# Substitutions in a nanobody against a Ligilactobacillus DUF2829 domain-containing protein

Target: MIEMTIIEAIKAIKDGQAITRKDEIGFGYYIPTDGPGGVEMYEEDGNLLSIRWNPRKDDLIADDWVIVKKITPRKKRYFHN

Starting nanobody, numbered sequentially like the target: QVQLVESGGGLVRPGGSLRLSCAASGSISSMRPMGWYRQAPGKQRELVARIWDGGSTSYADSVKGRFTISRDNAKNAVYLQMNSLKPEDTAVYYCNAVRIGTTSLKYWGQGTQVTVSS

A model of the two together, with the target as the first chain:
């Protein structure tokens, strides 16, 4: 896997992909969106964890971000704001 | 480096409640997800609930609506409130934490027994 900054990961991400920290693989996954919350957070199985992920400073400056395969949202369990 | 110690297990009748505690020997502020897993005799260890540092939670389908995970960074503790307990909830419950950053480590507690029986 290619490790990068969050900016590099967001610029390189393609439809159906997500980003995460290398050591968070298997746990939390992040999909940048143009929606009002900005970044959505999911589990690996597609369960929605947050429509408004709030990064910490250490997330924003980290260089261990990776792009991962498609996260398929779990059907019909979403609640919109 | 960090030790996790579970407590609060015991014997309870069906329909009863228990509250599990997971005390950390150090700061949990650097832990991203923390969670509870359980293992019944003859079965594989399974995820029960997770809580992230931002407060987001997830639950196994079998415990949704009955169990609540919570996290208190000031007390370096994670809790599992278990309501409406059933015999199938009988297991050893383990606390787990994942640190991310320059040194990534996974931590497990020793487990606490929960028995739900008439």
């Amino acid at each position: 896997m290619i490790e990068m900054t969050i900016i590099e990961a967001i610029k390189a991400i393609k439809d159906g992909q997500a980003i995460t920290r290398k050591d968070e693989i298997g746990f939390g996954y992040y999909i940048p969106t143009d929606g009002p919350g900005g970044v959505e957070m999911y589990e690996e199985d597609g369960n929605l964890l947050s429509i408004r992920w709030n990064p910490r400073k250490d997330d924003l400056i980290a260089d261990d971000w990776v792009i991962v395969k498609k996260i398929t949202p779990r059907k019909k369990r979403y609640f919109h704001n | 480096q960090v030790q996790l110690v579970e407590s609060g297990g015991g014997l309870v009748r069906p329909g009863g409640s228990l509250r599990l505690s997971c005390a950390a020997s150090g700061s949990i502020s650097s832990m991203r997800p923390m969670g509870w897993y359980r293992q019944a005799p003859g079965k594989q260890r399974e995820l029960v609930a997770r809580i992230w540092d931002g407060g987001s939670t997830s639950y196994a389908d079998s415990v949704k609506g009955r169990f609540t995970i919570s996290r208190d960074n000031a007390k370096n503790a994670v809790y599992l409130q278990m309501n409406s307990l059933k015999p199938e909830d009988t297991a050893v419950y383990y606390c787990n934490a994942v640190r991310i950053g320059t040194t990534s480590l996974k931590y497990w507690g020793q487990g606490t027994q929960v028995t739900v029986s008439s």

All structures and binding changes here are computed predictions, not experimental observations.

## S58K+T102R

Is predicted binding tighter or looser after S58K+T102R? Looser, so the starting design remains the incumbent.

The binder's S58, in CDR2, hydrogen-bonds to the target's E43, while T102, in CDR3, has no steady contact. Lysine might seem a good partner for glutamate, yet the mutant has no reliable docking position. It may be too long for the site, though neither substitution is tested alone.

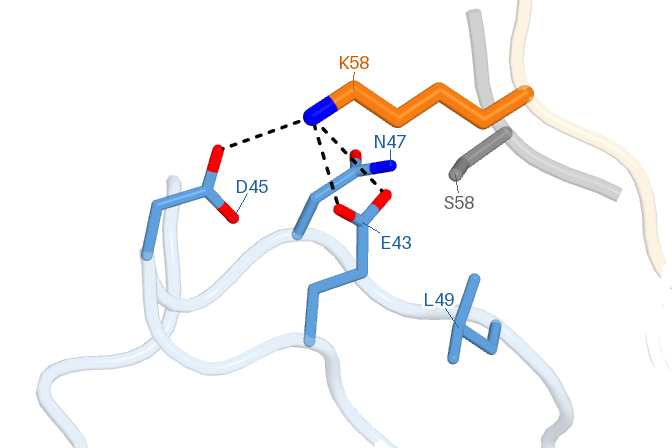
S58K near target E43, D45, N47 and L49, with the old side chain gray, the new one orange and target residues blue. Dashes in these pictures mark polar contacts in a single prediction; only those that persist from model to model count as bonds in the text.

## D53E+S58K

Can D53E+S58K out-bind the incumbent in the model? No, it falls far short.

The binder's D53, in CDR2, forms a salt bridge with the target's R56. Glutamate keeps the charge but lengthens the side chain, and again no convincing complex emerges. S58K, common to both mutants, comes under suspicion.

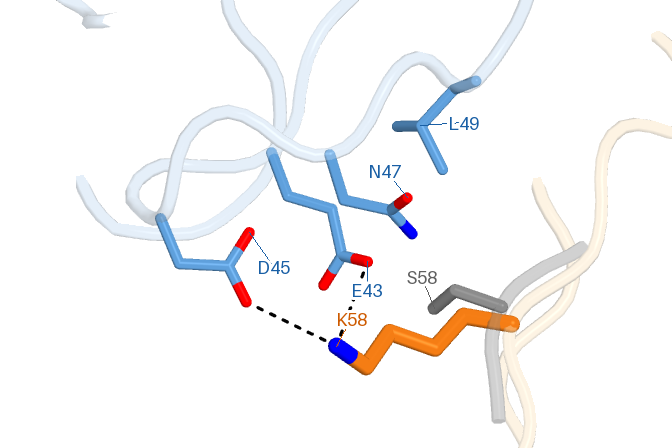
S58K beside target E43, D45, N47 and L49.

## S29Y+W52V

Could you tell me whether S29Y+W52V improves predicted affinity? No, it drops sharply.

In CDR1, S29 makes a backbone hydrogen bond to target R56. In CDR2, W52 hydrogen-bonds to target E24 and lies against F27, M41, E43 and L49. Valine cannot cover so broad a surface, which may be why the mutant docks uncertainly, although the tyrosine could contribute.

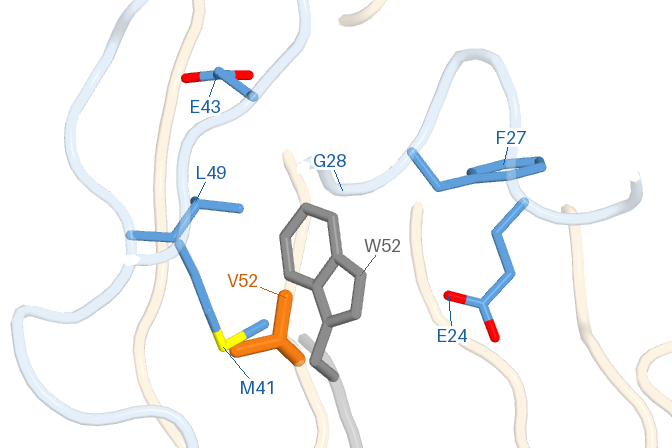
W52V among target E24, F27, G28, M41, E43 and L49.

## G54D

Is it true that G54D would leave predicted binding unaffected? Yes, essentially, and the incumbent stays.

G54, in CDR2, has no steady partner, and aspartate only grazes target M41, S50 and W53. The binder's framework loses both an attraction to target R74, through D61, and a repulsion from it, through K64. These changes may roughly cancel.

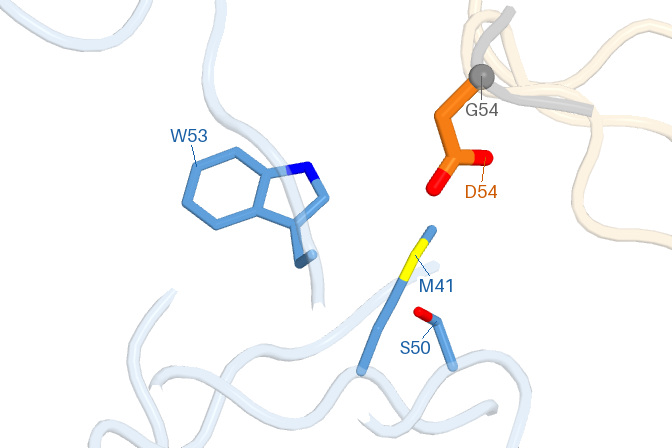
G54D near target M41, S50 and W53.

## T57R+T102R+K106Q

Which way does predicted binding move with T57R+T102R+K106Q? Upward, and this mutant becomes the incumbent.

In CDR2, T57 merely brushes target L49, whereas arginine reaches target N81, resting against it and hydrogen-bonding to its backbone. In CDR3, R102 finds no steady partner, and Q106 gives up most of the lysine's contact with target F27. The binder's D61 loses its salt bridge to target R74. The new reach of R57 is a plausible source of the gain, but it is not isolated.

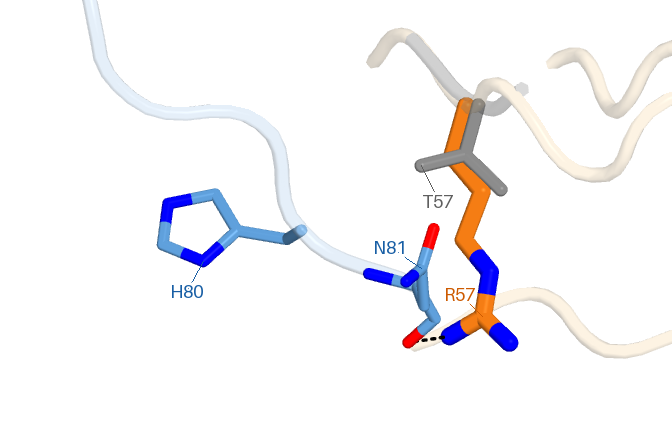
T57R beside target H80 and N81.

## R32S+R57M+G101S

Does the model bind tighter or looser after R32S+R57M+G101S? Much looser.

R32, in CDR1, forms salt bridges with target E24 and D59, despite lying near the target's positive R21 and R56. Serine cannot replace those bridges, and methionine lacks the hydrogen-bonding side chain of binder R57. G101, in CDR3, only skims target D23. The mutant has no dependable binding position, perhaps because both arginines are gone.

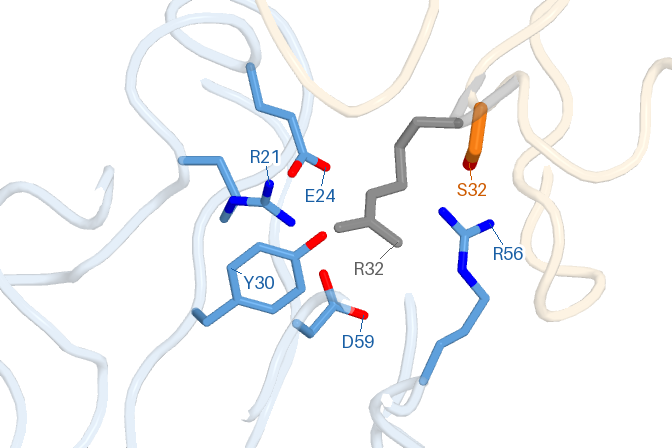
R32S, overlaid on the earlier design's pose, with target R21, E24, Y30, R56 and D59.

## R32Q+D53M+S58Y

Is R32Q+D53M+S58Y expected to out-bind the incumbent? No, it falls well behind.

Neutral residues replace binder R32 and D53, removing the charges that pair with target E24, D59 and R56. A bulky ring also replaces the serine facing target E43. Any of these could explain why the model cannot place the mutant with confidence.

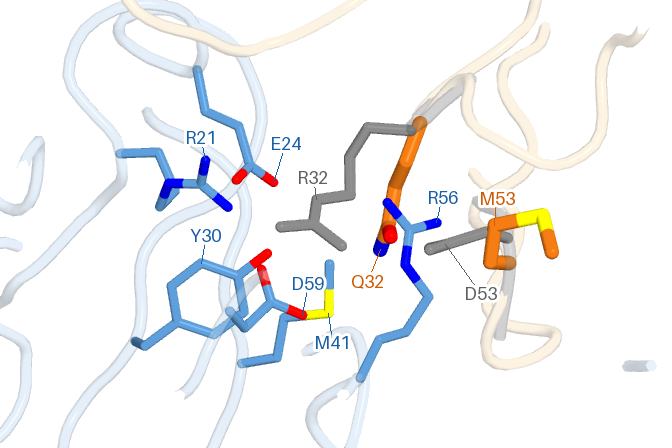
R32Q and D53M, overlaid on the earlier design's pose, with target R21, E24, Y30, M41, R56 and D59.

## R32L+R57F

Would you say that R32L+R57F improves computed affinity? No, it falls steeply.

Leucine offers no charge to target E24 and D59, and phenylalanine's ring cannot make arginine's hydrogen bond to target N81. Docking is again uncertain. The starting design docks without an arginine at 57, so losing R32 seems the likelier cause.

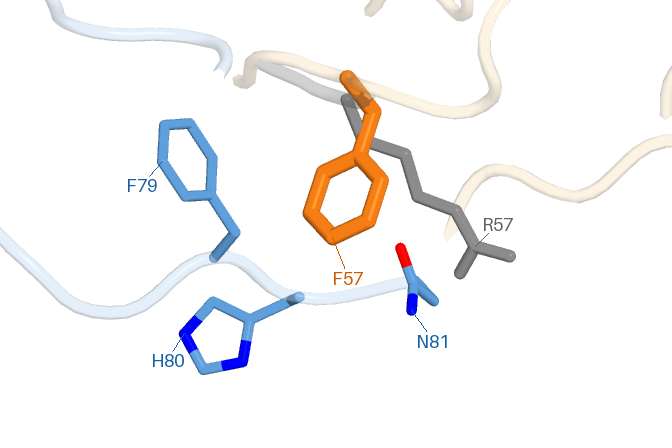
R57F, overlaid on the earlier design's pose, with target F79, H80 and N81.

## S30T

Would S30T leave predicted binding unchanged? No, it rises, and S30T joins the incumbent.

S30, in CDR1, hardly meets target R56. Threonine nestles against that arginine and makes a backbone hydrogen bond to it. This lone substitution earns the credit, perhaps because its extra methyl group helps settle the loop against the target.

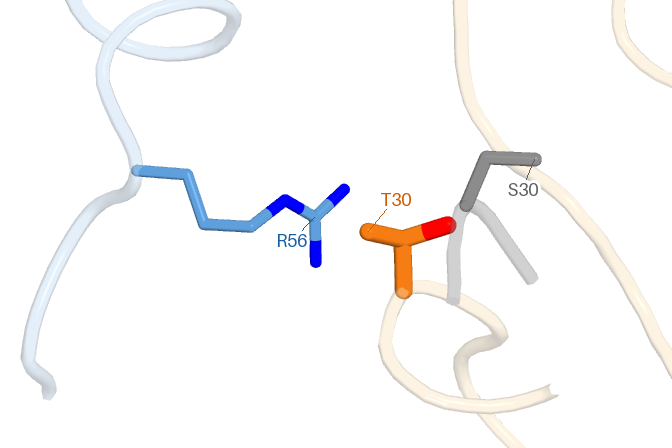
S30T beside target R56.

## P33L+V98L

In which direction does P33L+V98L shift modelled binding? Upward, and both leucines are kept.

P33 in CDR1 and V98 in CDR3 touch target F27, as do their replacements. Larger hydrophobic side chains probably enclose the ring better. Binder W52 gains contact with target F27 and G28 and a hydrogen bond to E24, while leaving E43. Binder T30 stops packing against target R56, and binder K64 no longer sits near the like charge of target R74.

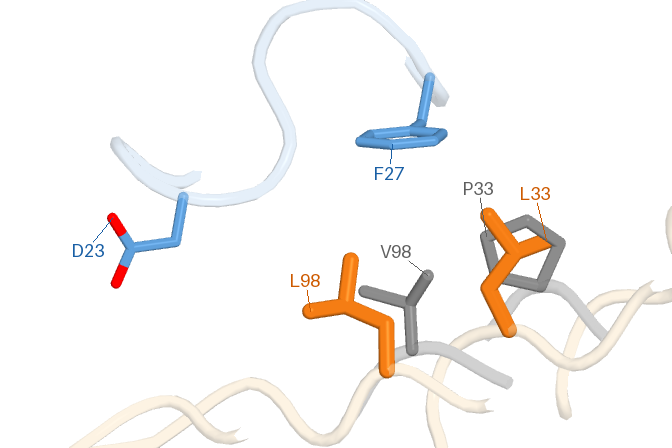
V98L and P33L near target D23 and F27.

## D53E+I100T

Tighter or looser predicted binding after D53E+I100T? Looser.

Binder E53 keeps the salt bridge to target R56 and adds a hydrogen bond to target W53. But I100, in CDR3, lies against target R21, D23 and E24, whereas the smaller threonine makes only glancing contacts. The binder shifts, making some new contacts but losing hydrogen bonds from its W52 to target E24 and its S104 to target D23. Weaker CDR3 packing may outweigh the gains.

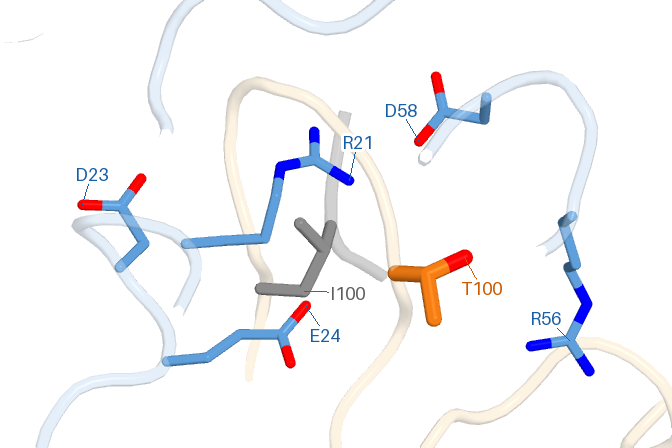
I100T with target R21, D23, E24, R56 and D58.

## S29W+S58R

Can S29W+S58R beat the incumbent's predicted binding? No, it trails by a wide margin.

Binder S29 now only brushes target R56, and tryptophan finds no steady partner. Binder R58 trades serine's hydrogen bond to target E43 for a salt bridge. That looks attractive, so the contacts do not explain the loss.

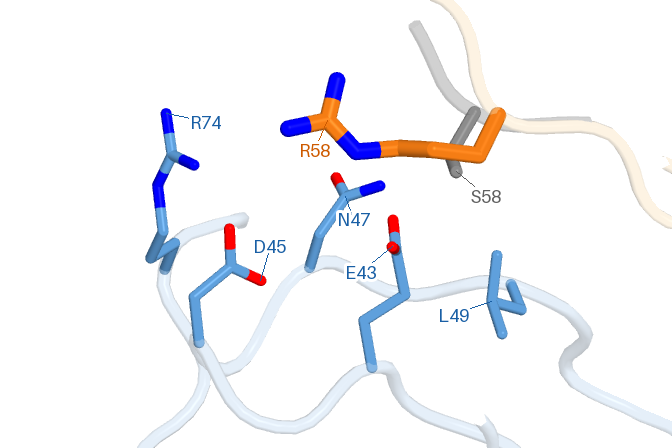
S58R with target E43, D45, N47, L49 and R74.

## M31Y+R32F

Can you tell me whether M31Y+R32F raises expected affinity? No, it drops heavily.

M31, in CDR1, has no steady target contact to lose. Phenylalanine at 32, however, cannot pair with target E24 and D59. As with the binder's other R32 replacements, no trustworthy complex appears, suggesting that the charge matters more than bulk.

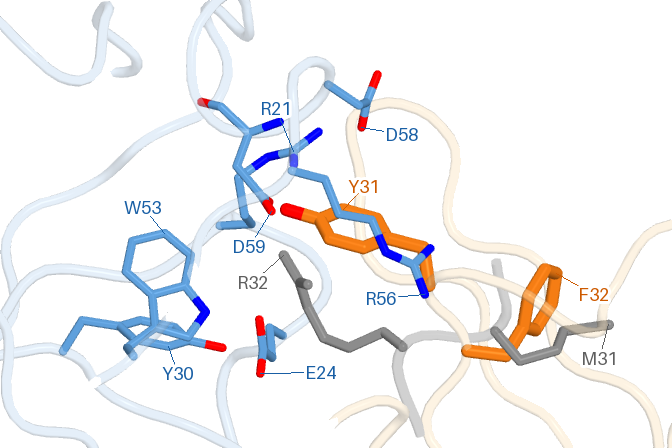
R32F and M31Y, overlaid on the earlier design's pose, with target R21, E24, Y30, W53, R56, D58 and D59.

## M31Y+S56W+S58Y

Is it true that M31Y+S56W+S58Y would make no difference to computed binding? No, it drops a long way.

Binder Y31 has no steady partner. In CDR2, W56 gives up serine's hydrogen bond to the target's L49 backbone, instead touching target M41, S50, W53 and N54 and hydrogen-bonding to S50. Binder Y58 spreads over target E43, D45, N47 and L49, hydrogen-bonding to D45 rather than E43. Binder D61 regains target R74, but binder W52 loses target F27 and G28. The new rings may disturb a more valuable fit.

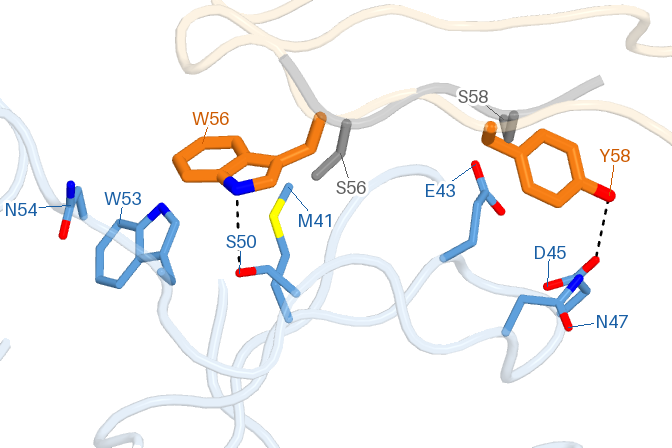
S56W and S58Y with target M41, E43, D45, N47, S50, W53 and N54.

## L33F+L98F

Which way does predicted binding go with L33F+L98F? Upward, making this mutant the incumbent.

Both binder leucines touch target F27. F33 keeps that contact, now between aromatic rings, while F98 rests against target D23 instead. Target E24 loses its hydrogen bond from binder W52 and its packing with binder I100. The rings may fill the space better, though their contributions cannot be separated.

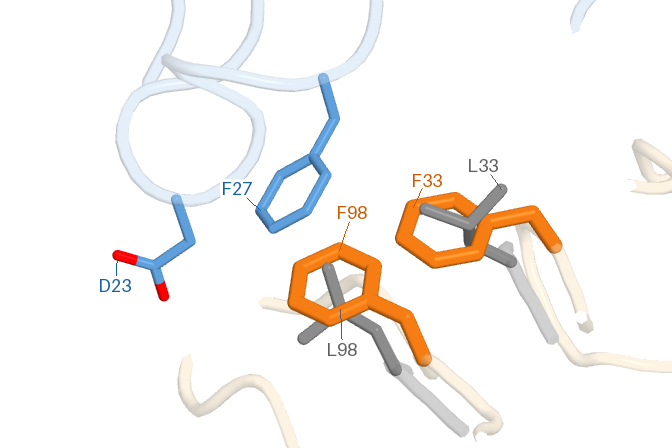
L98F and L33F near target D23 and F27.

## R50Y+D53N

Is binding modelled as tighter or looser after R50Y+D53N? Far looser.

R50, in CDR2, lies against target F27 and forms a salt bridge with E43; tyrosine preserves only the F27 contact. Asparagine at binder position 53 loses the bridge to target R56 and scarcely reaches it. Similar shapes apparently cannot make up for the missing charges.

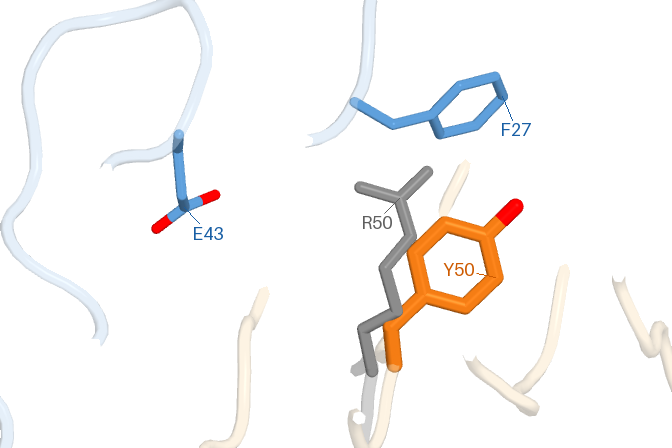
R50Y beside target F27 and E43.

## What this target wants

The best design carries S30T+P33F+T57R+V98F+T102R+K106Q. It is predicted to bind far better than the start, with a confidently modelled interface.

Its sequence: QVQLVESGGGLVRPGGSLRLSCAASGSISTMRFMGWYRQAPGKQRELVARIWDGGSRSYADSVKGRFTISRDNAKNAVYLQMNSLKPEDTAVYYCNAFRIGRTSLQYWGQGTQVTVSS

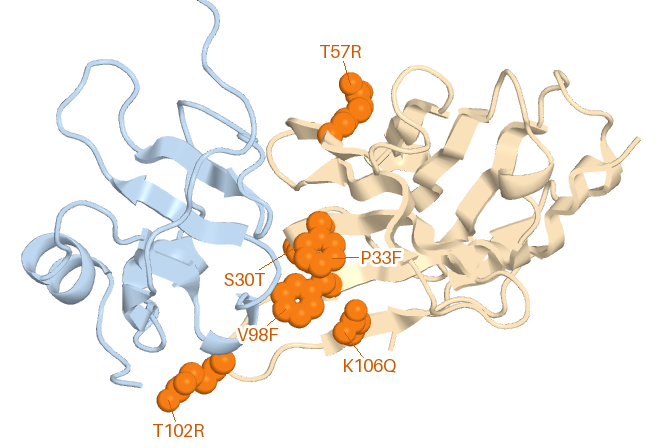
The whole final complex, with the target pale blue, the binder pale orange and side chains that differ from the start as orange spheres.

The predictions favor hydrophobic bulk around target F27 and D23: F33 and W52 against the former, F98 and I100 against the latter, with S104 hydrogen-bonding to D23. Around that packing they favor complementary charges, with binder R32 facing target E24 and D59, binder R50 facing E43, and binder D53 facing R56.

Small polar residues suit the remaining sites: binder T30 by target R56, S56 by the L49 backbone and S58 by E43. Binder R57, R102 and Q106 are carried along without steady contacts in the final model, so their value is less certain.

The predictions argue against neutralizing binder R32, R50 or D53, shrinking W52 or I100, or enlarging S29, S56 or S58, even when a larger side chain adds contacts. Each of these warnings comes from combined substitutions, and the recurring losses at positions 32 and 58 give the strongest evidence.